# Side-chain swaps in a minibinder against a bacterial Rrf2 family regulator

The target was a bacterial Rrf2 family transcriptional regulator.

Target sequence: MGYSLSMSKSLLVLMFIGDKIRQGQFEFVPARSIAQALGIAPATLTKLLNSMRNAHLIESREGAKGGIRLARAADGISLLDVLHAVEHDGPLFRQDWEVPLNLSKPTIGQRAVNTALQACEEELKQALASRNLSDLLQALD

Starting binder sequence: QSSRSRRFKQLIKQLESLFNMIISTVDSPLDKLESQAEKESKDGDPEAKEVLKIVKAVRRALREQEREFMKTIRQLRKASQ

Backbone model:
């Protein structure tokens, strides 16, 4: 499972929810509506929603008028918050490289690449922390 | 309907822009490391040859992620029709 796949789908879900609620179409957006509009398999959507609920990015309500809404204001949800909710805590590129970058006794070459990737990961985290869901929603239009 | 389809396309464009930023952020330090290692590898430095091997493997993995992302984008666009 790559960094961008879960993150990208989660951002789509959050933007759809935020957009529908700010338009006044829903108080809580039905999960079926999200899956249908975005073309996301229901099992995949359930997994993403659980992860984001556990991270307190969304909340759910049961019943006929139930659904999903943001648990925090859109300007209080950073893109880094979304990353943390749907990705593992380990190195950002660990599972997608198939390269042993965190060996207990790395070569000089492995150490150089690992250092460069760690610096890159810190830059990415800082860039994601500086942007929020409200920024993405304002860019719609 | 047209406004809704336009908003969905804008959401997808935002995701593409974010993904491209992520790829570009990784490519820059890899480009620098690769360029230096290419020079040192021509002098027969075995450490530089190892760096080149690892960088190429990392870029191959990035290109695979890029292909998977583009498949997801195509599926989302197709489903929005």
């Amino acid at each position: 499972m790559g960094y961008s796949l879960s993150m990208s789908k989660s951002l789509l879900v959050l933007m759809f929810i935020g957009d529908k609620i700010r338009q006044g179409q829903f108080e809580f957006v039905p999960a079926r509506s999200i899956a249908q509009a975005l073309g996301i398999a229901p099992a995949t959507l359930t997994k993403l929603l659980n992860s984001m609920r556990n991270a307190h990015l969304i909340e759910s309500r049961e019943g006929a008028k139930g659904g999903i809404r943001l648990a925090r204001a859109a300007d209080g949800i950073s893109l880094l918050d979304v990353l943390h909710a749907v990705e593992h805590d380990g190195p950002l590129f660990r599972q997608d490289w198939e390269v042993p970058l965190n060996l207990s006794k790395p070569t000089i070459g492995q150490r150089a690449v690992n250092t460069a990737l760690q610096a890159c990961e810190e830059e990415l985290k800082q860039a994601l922390a500086s942007r929020n869901l409200s920024d993405l929603l304002q860019a719609l239009d | 309907q047209s406004s809704r389809s336009r908003r969905f396309k804008q959401l997808i464009k935002q995701l593409e822009s974010l993904f491209n930023m992520i790829i570009s952020t990784v490519d820059s330090p890899l480009d620098k490391l690769e360029s230096q290692a290419e020079k040192e590898s021509k002098d027969g430095d075995p450490e530089a040859k190892e760096v080149l091997k690892i960088v190429k493997a990392v870029r191959r993995a990035l290109r695979e992620q890029e292909r998977e992302f583009m498949k997801t984008i195509r599926q989302l666009r197709k489903a929005s029709q």

All structures and binding effects described here were predicted by computation, not measured in experiments.

## Step 1: p.Pro29His

Pro29, in the binder's first helix, rested against the target's Cys120. The complex bearing p.Pro29His was predicted to be far tighter than the starting one, and this variant became the best design so far.

Histidine kept the Cys120 contact, reached Ala119 and hydrogen-bonded to Glu123, although binder Leu33 lost touch with target Ala112. The gain probably came from a ring that could both cover small residues and engage an acid. Removing a proline may also have steadied the helix.

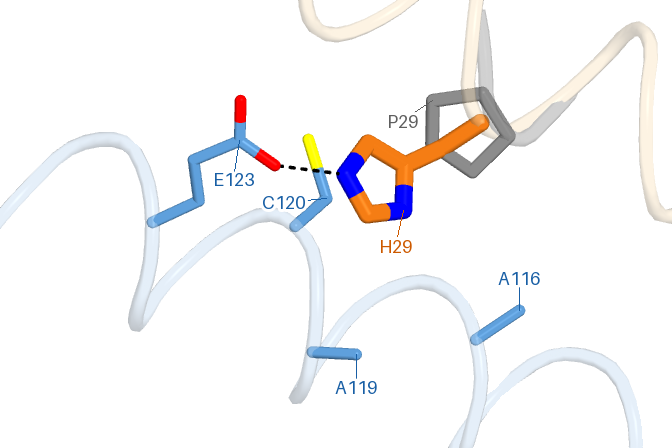
Binder swap p.Pro29His near target Ala119, Cys120 and Glu123, with the old side chain gray, the new one orange and the target's residues blue. Only one of the repeated predictions is pictured each time, with dashes for its possible hydrogen bonds; the description keeps to bonds found in a majority of the models.

## Step 2: p.Glu50Gln

Glu50, in the binder's second helix, hydrogen-bonded to the target's loop residue Thr107 and lay against Gly109. The p.Glu50Gln swap decreased the binder's predicted affinity and was set aside.

Glutamine preserved the bond to Thr107 but lost Gly109. Since the two side chains are similar in shape, the negative charge may have mattered, perhaps by making a stronger hydrogen-bond acceptor.

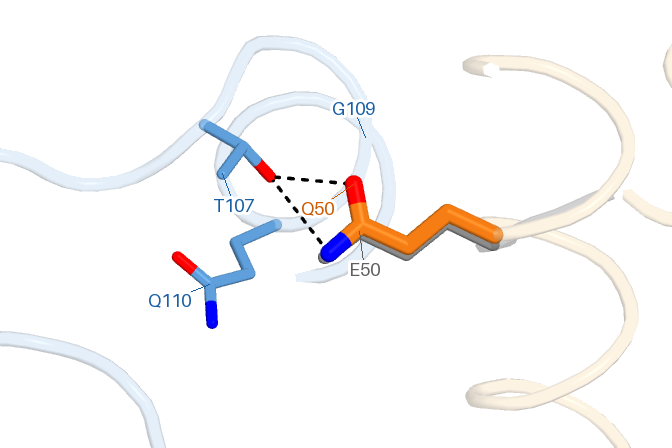
Binder swap p.Glu50Gln beside target Thr107, Gly109 and Gln110.

## Step 3: p.Ile22Pro

Ile22, in the binder's first helix, was wedged against target Tyr3 and Leu124. In the model, p.Ile22Pro seemed to hurt binding severely, so isoleucine stayed.

No reliable bound arrangement emerged, leaving no new contacts to inspect. Proline has less hydrophobic reach and cannot donate a backbone hydrogen bond, so it plausibly disturbed both the packing and the helix.

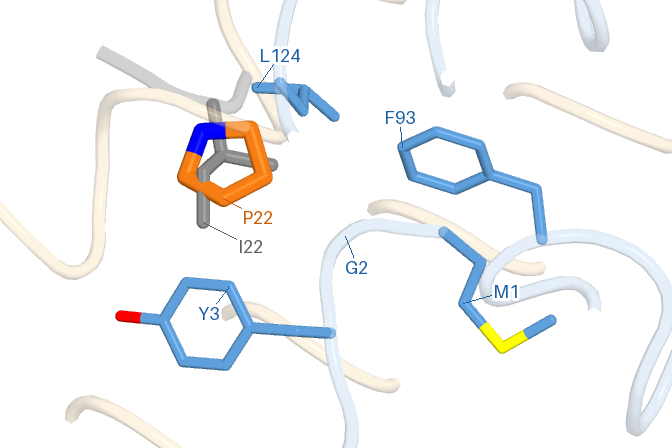
Binder swap p.Ile22Pro with target Tyr3, Phe93 and Leu124.

## Step 4: p.Gln10Val/p.Leu33Tyr

In the binder's first helix, Gln10 grazed target Leu140, while Leu33 met target Val113. With p.Gln10Val/p.Leu33Tyr, predicted binding got worse, and neither swap was kept.

Valine touched target Ala139 and Leu140, and tyrosine left Val113 for Ala112 and Ala116. Binder Arg7 and Phe8 gained contacts, while binder Leu11 and Gln65 lost target Leu12 and Met1, respectively. Tyrosine may have fitted poorly, or valine may have weakened the helix; the pair could not separate these explanations.

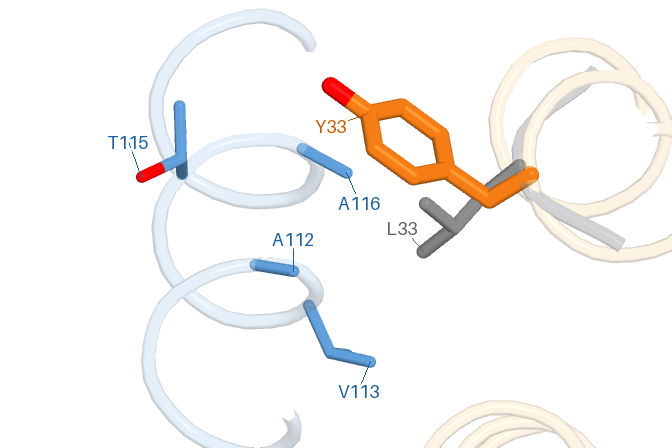
Binder swap p.Leu33Tyr near target Ala112, Val113 and Ala116.

## Step 5: p.Leu18Pro

Leu18, in the binder's first helix, touched target Tyr3 and Leu79. Computationally, the binder carrying p.Leu18Pro bound comparably to the best design so far, which remained in place.

Proline retained only Leu79, and binder Arg60 lost a salt bridge to target Glu98. However, binder Gln14 and Met21 picked up target Met15 and Ala127, and binder Ser17 hydrogen-bonded to target Arg131. These gains may have compensated, though such tolerance of a mid-helix proline deserves caution.

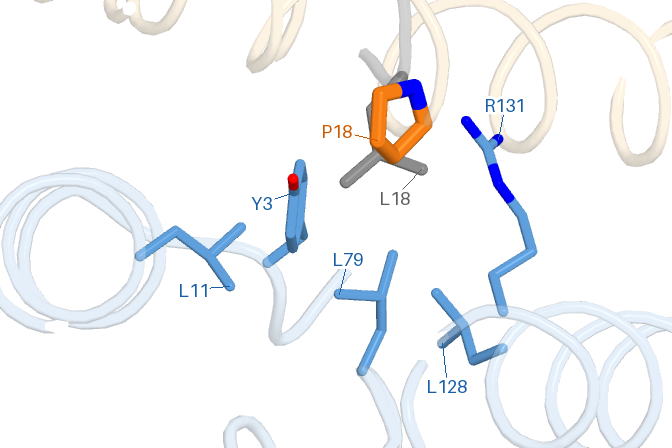
Binder swap p.Leu18Pro among target Tyr3, Leu79, Leu128 and Arg131.

## Step 6: p.Leu11Met

Leu11, in the binder's first helix, sat against target Leu12, Met15 and Leu140. Variant p.Leu11Met behaved as an improved binder in the predictions and became the best design so far.

Methionine held those contacts and extended to target Phe16 and Asp19. Binder Phe8, Gln10 and Gln14 also gained contacts, although the bridge from binder Arg60 to target Glu98 disappeared. A longer, flexible, unbranched side chain probably followed this largely hydrophobic surface better than leucine did.

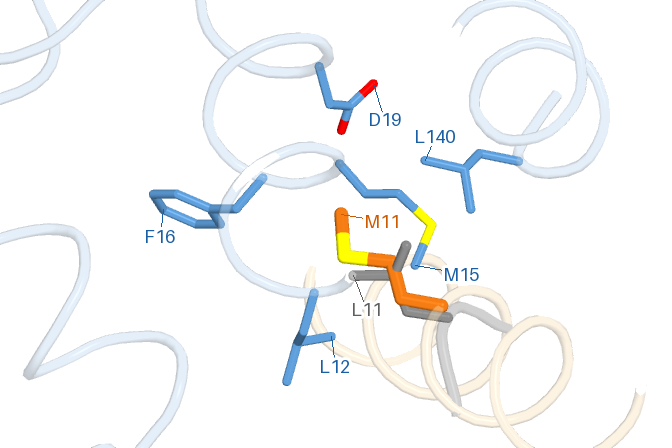
Binder swap p.Leu11Met with target Leu12, Met15, Phe16, Asp19 and Leu140.

## Step 7: p.Thr72Leu/p.Leu76Phe

Late in the binder's second helix, Thr72 touched target Leu5 and Leu76 touched target Leu12. The complex bearing p.Thr72Leu/p.Leu76Phe was predicted to be tighter than that of the best design so far, and both swaps were carried forward.

Each kept its original partner, with Leu72 adding target Lys9 and Phe76 adding the target's loop residue Ile40. Binder Phe69 lost contact with target Tyr3. The larger nonpolar side chains likely buried more surface, but neither swap could be credited alone.

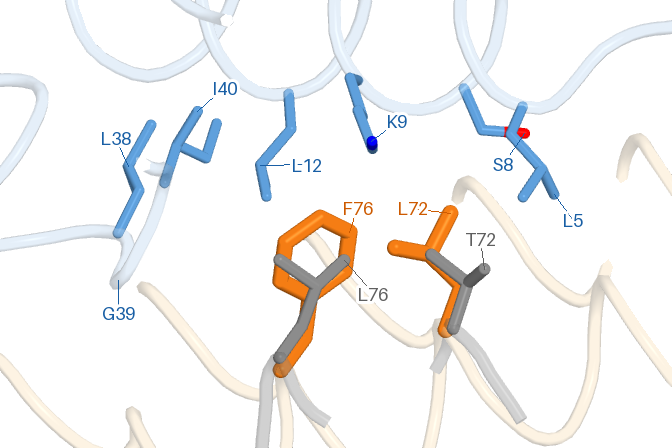
Binder swaps p.Thr72Leu/p.Leu76Phe near target Leu5, Lys9, Leu12 and Ile40.

## Step 8: p.Leu15Arg/p.Phe69Val

Leu15, in the binder's first helix, nestled among target Ser8, Leu11, Leu12 and Met15. Phe69, in the second, only brushed target Leu5 and Ser8. Together, p.Leu15Arg/p.Phe69Val sharply decreased predicted affinity, and both were dropped.

Arginine hydrogen-bonded to Ser8 and still touched Leu12, but lost Leu11 and Met15; valine met target Tyr3. Binder Phe8 and Met11 came away from target Leu12, and binder Val51 from target Val113. Putting a charge in a hydrophobic patch was the likeliest cost, although shrinking residue 69 may have contributed.

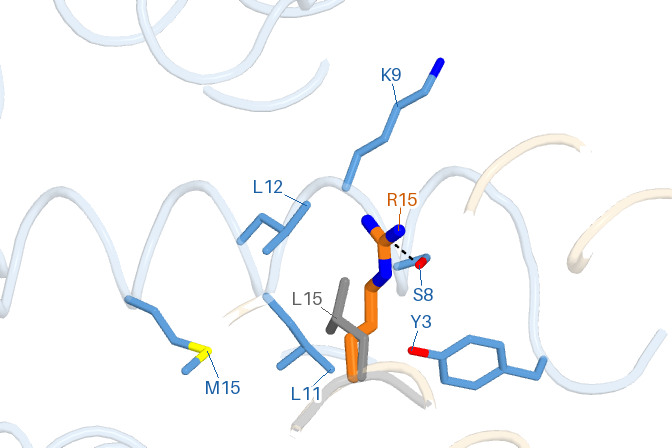
Binder swap p.Leu15Arg among target Ser8, Leu11, Leu12 and Met15.

## Step 9: p.Thr25Ile

Thr25, in the binder's first helix, lay against target Glu123 and Leu124. In the model, p.Thr25Ile seemed not to matter for binding, and threonine was retained.

Isoleucine had the same partners. Binder Met21 gained target Ala127 and Arg131, while binder Gln65 lost target Met1. This partly polar site apparently accepted either branched side chain without rewarding extra hydrophobicity.

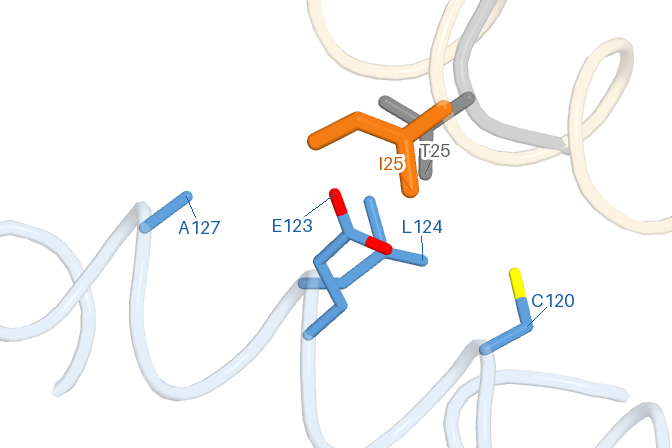
Binder swap p.Thr25Ile beside target Glu123 and Leu124.

## Step 10: p.Val58Ile

Val58, in the binder's second helix, leaned on the target's loop residue Trp97. With p.Val58Ile, predicted binding stayed about where it was, so the swap was not adopted.

Isoleucine also reached target Leu117, while binder Arg7 lost its salt bridge to target Asp141. There seemed to be room for an extra carbon but little to gain from it.

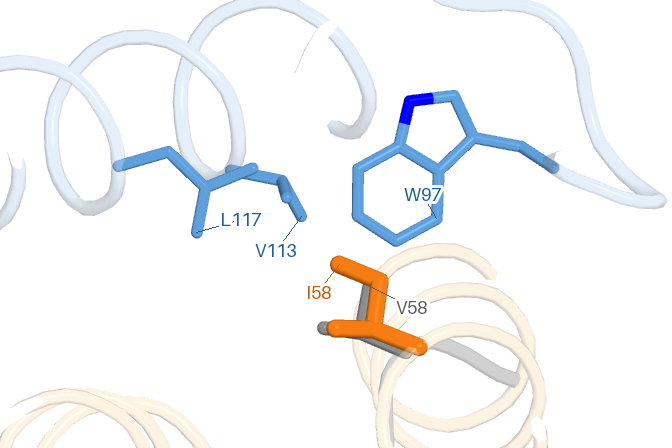
Binder swap p.Val58Ile near target Trp97, Val113 and Leu117.

## Step 11: p.Gln14Lys

Gln14, in the binder's first helix, contacted target Met15 and Ala139. Computationally, the p.Gln14Lys binder bound much like the best design so far and did not replace it.

Lysine traded those partners for target Leu136 without forming a salt bridge. Binder Arg7 gained target Leu140 but lost its bridge to Asp141. One modest contact patch had probably just replaced another.

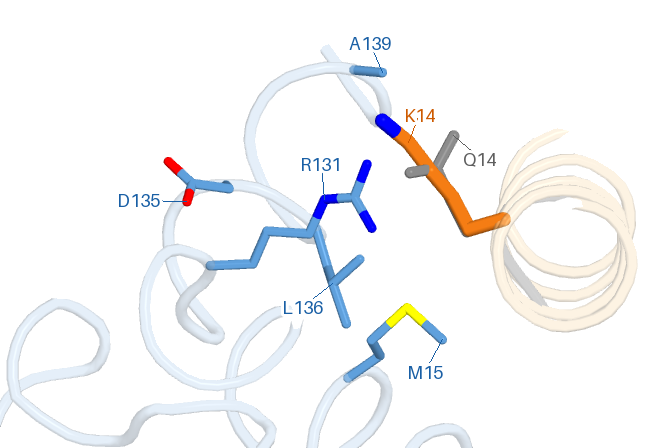
Binder swap p.Gln14Lys near target Met15, Leu136 and Ala139.

## Step 12: p.Phe76His

Phe76, in the binder's second helix, spanned target Leu12 and Ile40. Variant p.Phe76His behaved as a weaker binder in the predictions, so phenylalanine stayed.

Histidine kept Leu12 and hydrogen-bonded to the backbone of target Leu38, but lost Ile40. Binder Phe8 and Met11 lost target Leu12, although binder Ile12 gained it and binder Phe69 regained target Tyr3. The hydrogen bond apparently could not repay the loss of a larger, nonpolar ring.

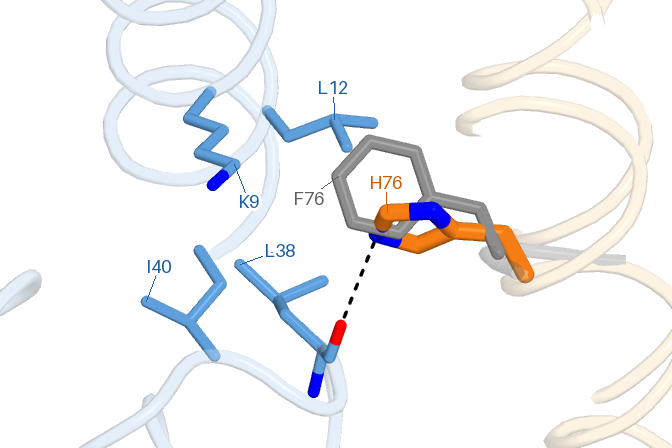
Binder swap p.Phe76His with target Leu12, Leu38 and Ile40.

## Step 13: p.Gln65Glu

Gln65, in the binder's second helix, touched target Met1 and hydrogen-bonded to the backbone of target Tyr3. The modelled complex bearing p.Gln65Glu was likely no different in strength from that of the best design so far, which was kept.

Glutamate still touched Met1 but now hydrogen-bonded to its backbone and to target Ser4. The target's N-terminal segment may have been adaptable enough to suit either side chain.

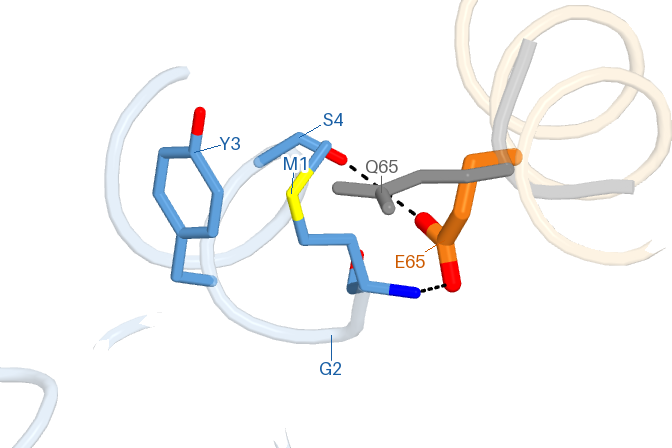
Binder swap p.Gln65Glu beside target Met1, Tyr3 and Ser4.

## Step 14: p.Ala61Asn

Ala61, in the binder's second helix, made only glancing contact with the target's loop residue Asp96. The p.Ala61Asn swap did not appreciably alter predicted affinity and was left out.

Asparagine merely skimmed target Arg94. Neither residue engaged the loop closely, which probably explained the indifference.

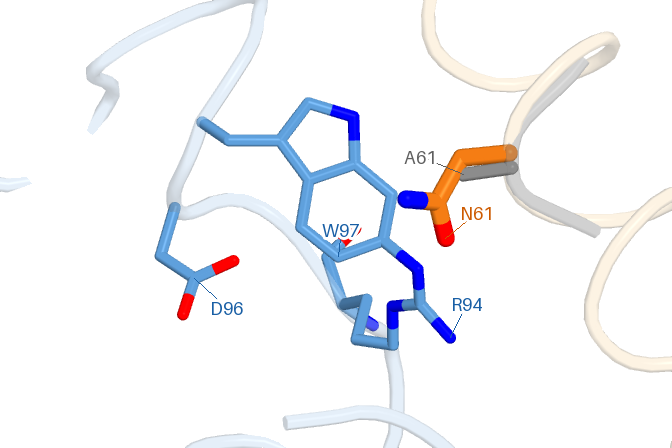
Binder swap p.Ala61Asn near target Arg94, Asp96 and Trp97.

## Step 15: p.Gln10Lys/p.Val58Ile

Binder Gln10 rested on Leu140 near the target's C-terminus, and binder Val58 on target Trp97. In the model, p.Gln10Lys/p.Val58Ile seemed to make little difference to binding, and neither swap was retained.

Lysine kept Leu140 and hydrogen-bonded to the backbones of target Leu140 and Asp141. Isoleucine again reached target Leu117, while binder Gln65 lost target Met1. Since p.Val58Ile alone had been neutral, the lysine's bonds probably added little, perhaps because water competes well at a chain end.

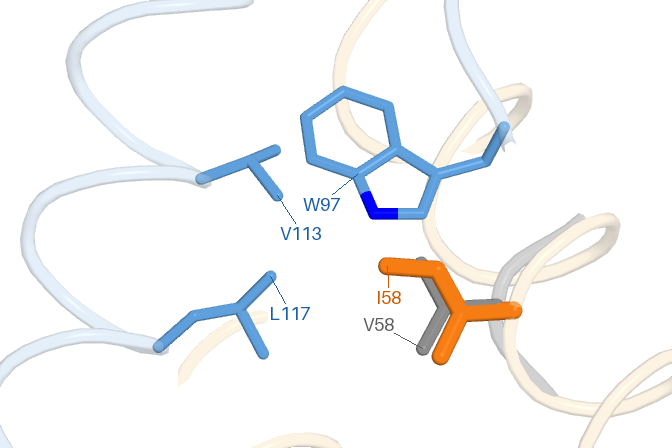
Binder swap p.Val58Ile with target Trp97, Val113 and Leu117.

## Step 16: p.Gln10Lys/p.Gln65Glu

Binder Gln10 touched target Leu140, while binder Gln65 engaged target Met1 and the backbone of target Tyr3. When it came to p.Gln10Lys/p.Gln65Glu, predicted binding held roughly level, and both glutamines stayed.

Lysine touched Leu140 and hydrogen-bonded to its backbone. Glutamate touched Met1 without the hydrogen bonds seen in step 13. Similar outcomes with and without those bonds suggested that they carried little weight.

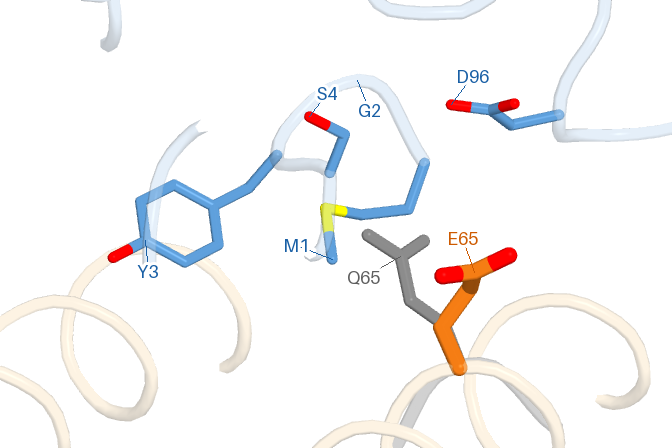
Binder swap p.Gln65Glu near target Met1, Tyr3, Ser4 and Asp96.

## Step 17: p.Glu47Asp

Glu47, early in the binder's second helix, lay against target Ile108. Computationally, the binder carrying p.Glu47Asp bound comparably to the best design so far, and the swap was not taken up.

Aspartate kept that contact, and binder Leu62 gained one with target Met1. The length of this acidic side chain appeared unimportant.

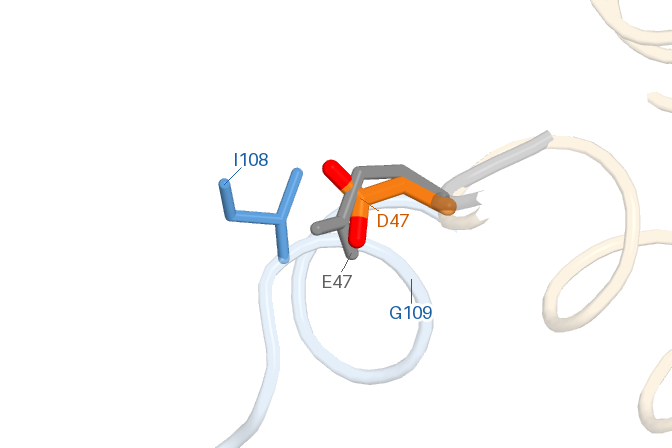
Binder swap p.Glu47Asp beside target Ile108 and Gly109.

## The best design and what the predictions favored

The best design overall carried p.Leu11Met/p.Pro29His/p.Thr72Leu/p.Leu76Phe. It was predicted to bind far better than the starting design, with a confidently modelled interface.

Final binder sequence: QSSRSRRFKQMIKQLESLFNMIISTVDSHLDKLESQAEKESKDGDPEAKEVLKIVKAVRRALREQEREFMKLIRQFRKASQ

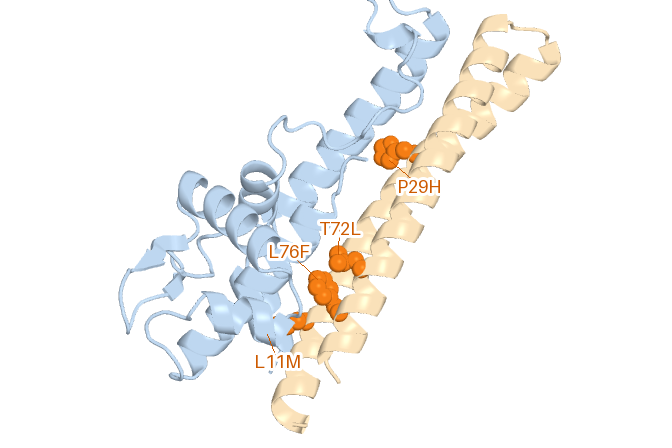
The whole final complex, with the target pale blue, the binder pale orange and side chains that differ from the start shown as orange spheres.

The predictions favored a largely hydrophobic binder face with a few well-placed polar groups. Along the first helix, that meant flexible Met11 across the target's Leu12, Met15 and Phe16, nonpolar Leu15 beside it, and Ile22 against target Tyr3 and Leu124. Histidine at binder position 29, covering target Ala119 and Cys120 while bonding to Glu123, gave the largest predicted gain.

On the second helix, the predictions favored acidic Glu50 at target Thr107 and the bulky nonpolar pair Leu72 and Phe76 over target Leu5, Lys9, Leu12 and Ile40. Binder positions 14, 25, 47, 58, 61 and 65 tolerated the alternatives tried, as did position 10 with lysine.

The predictions argued against proline at binder position 22, a neutral amide at 50 and a polar ring at 76. They also disfavored Arg15 with Val69, and Val10 with Tyr33, though these were judged only as pairs. Extra hydrogen bonds seemed to offer little at the target's chain ends, or when they came at the expense of hydrophobic packing.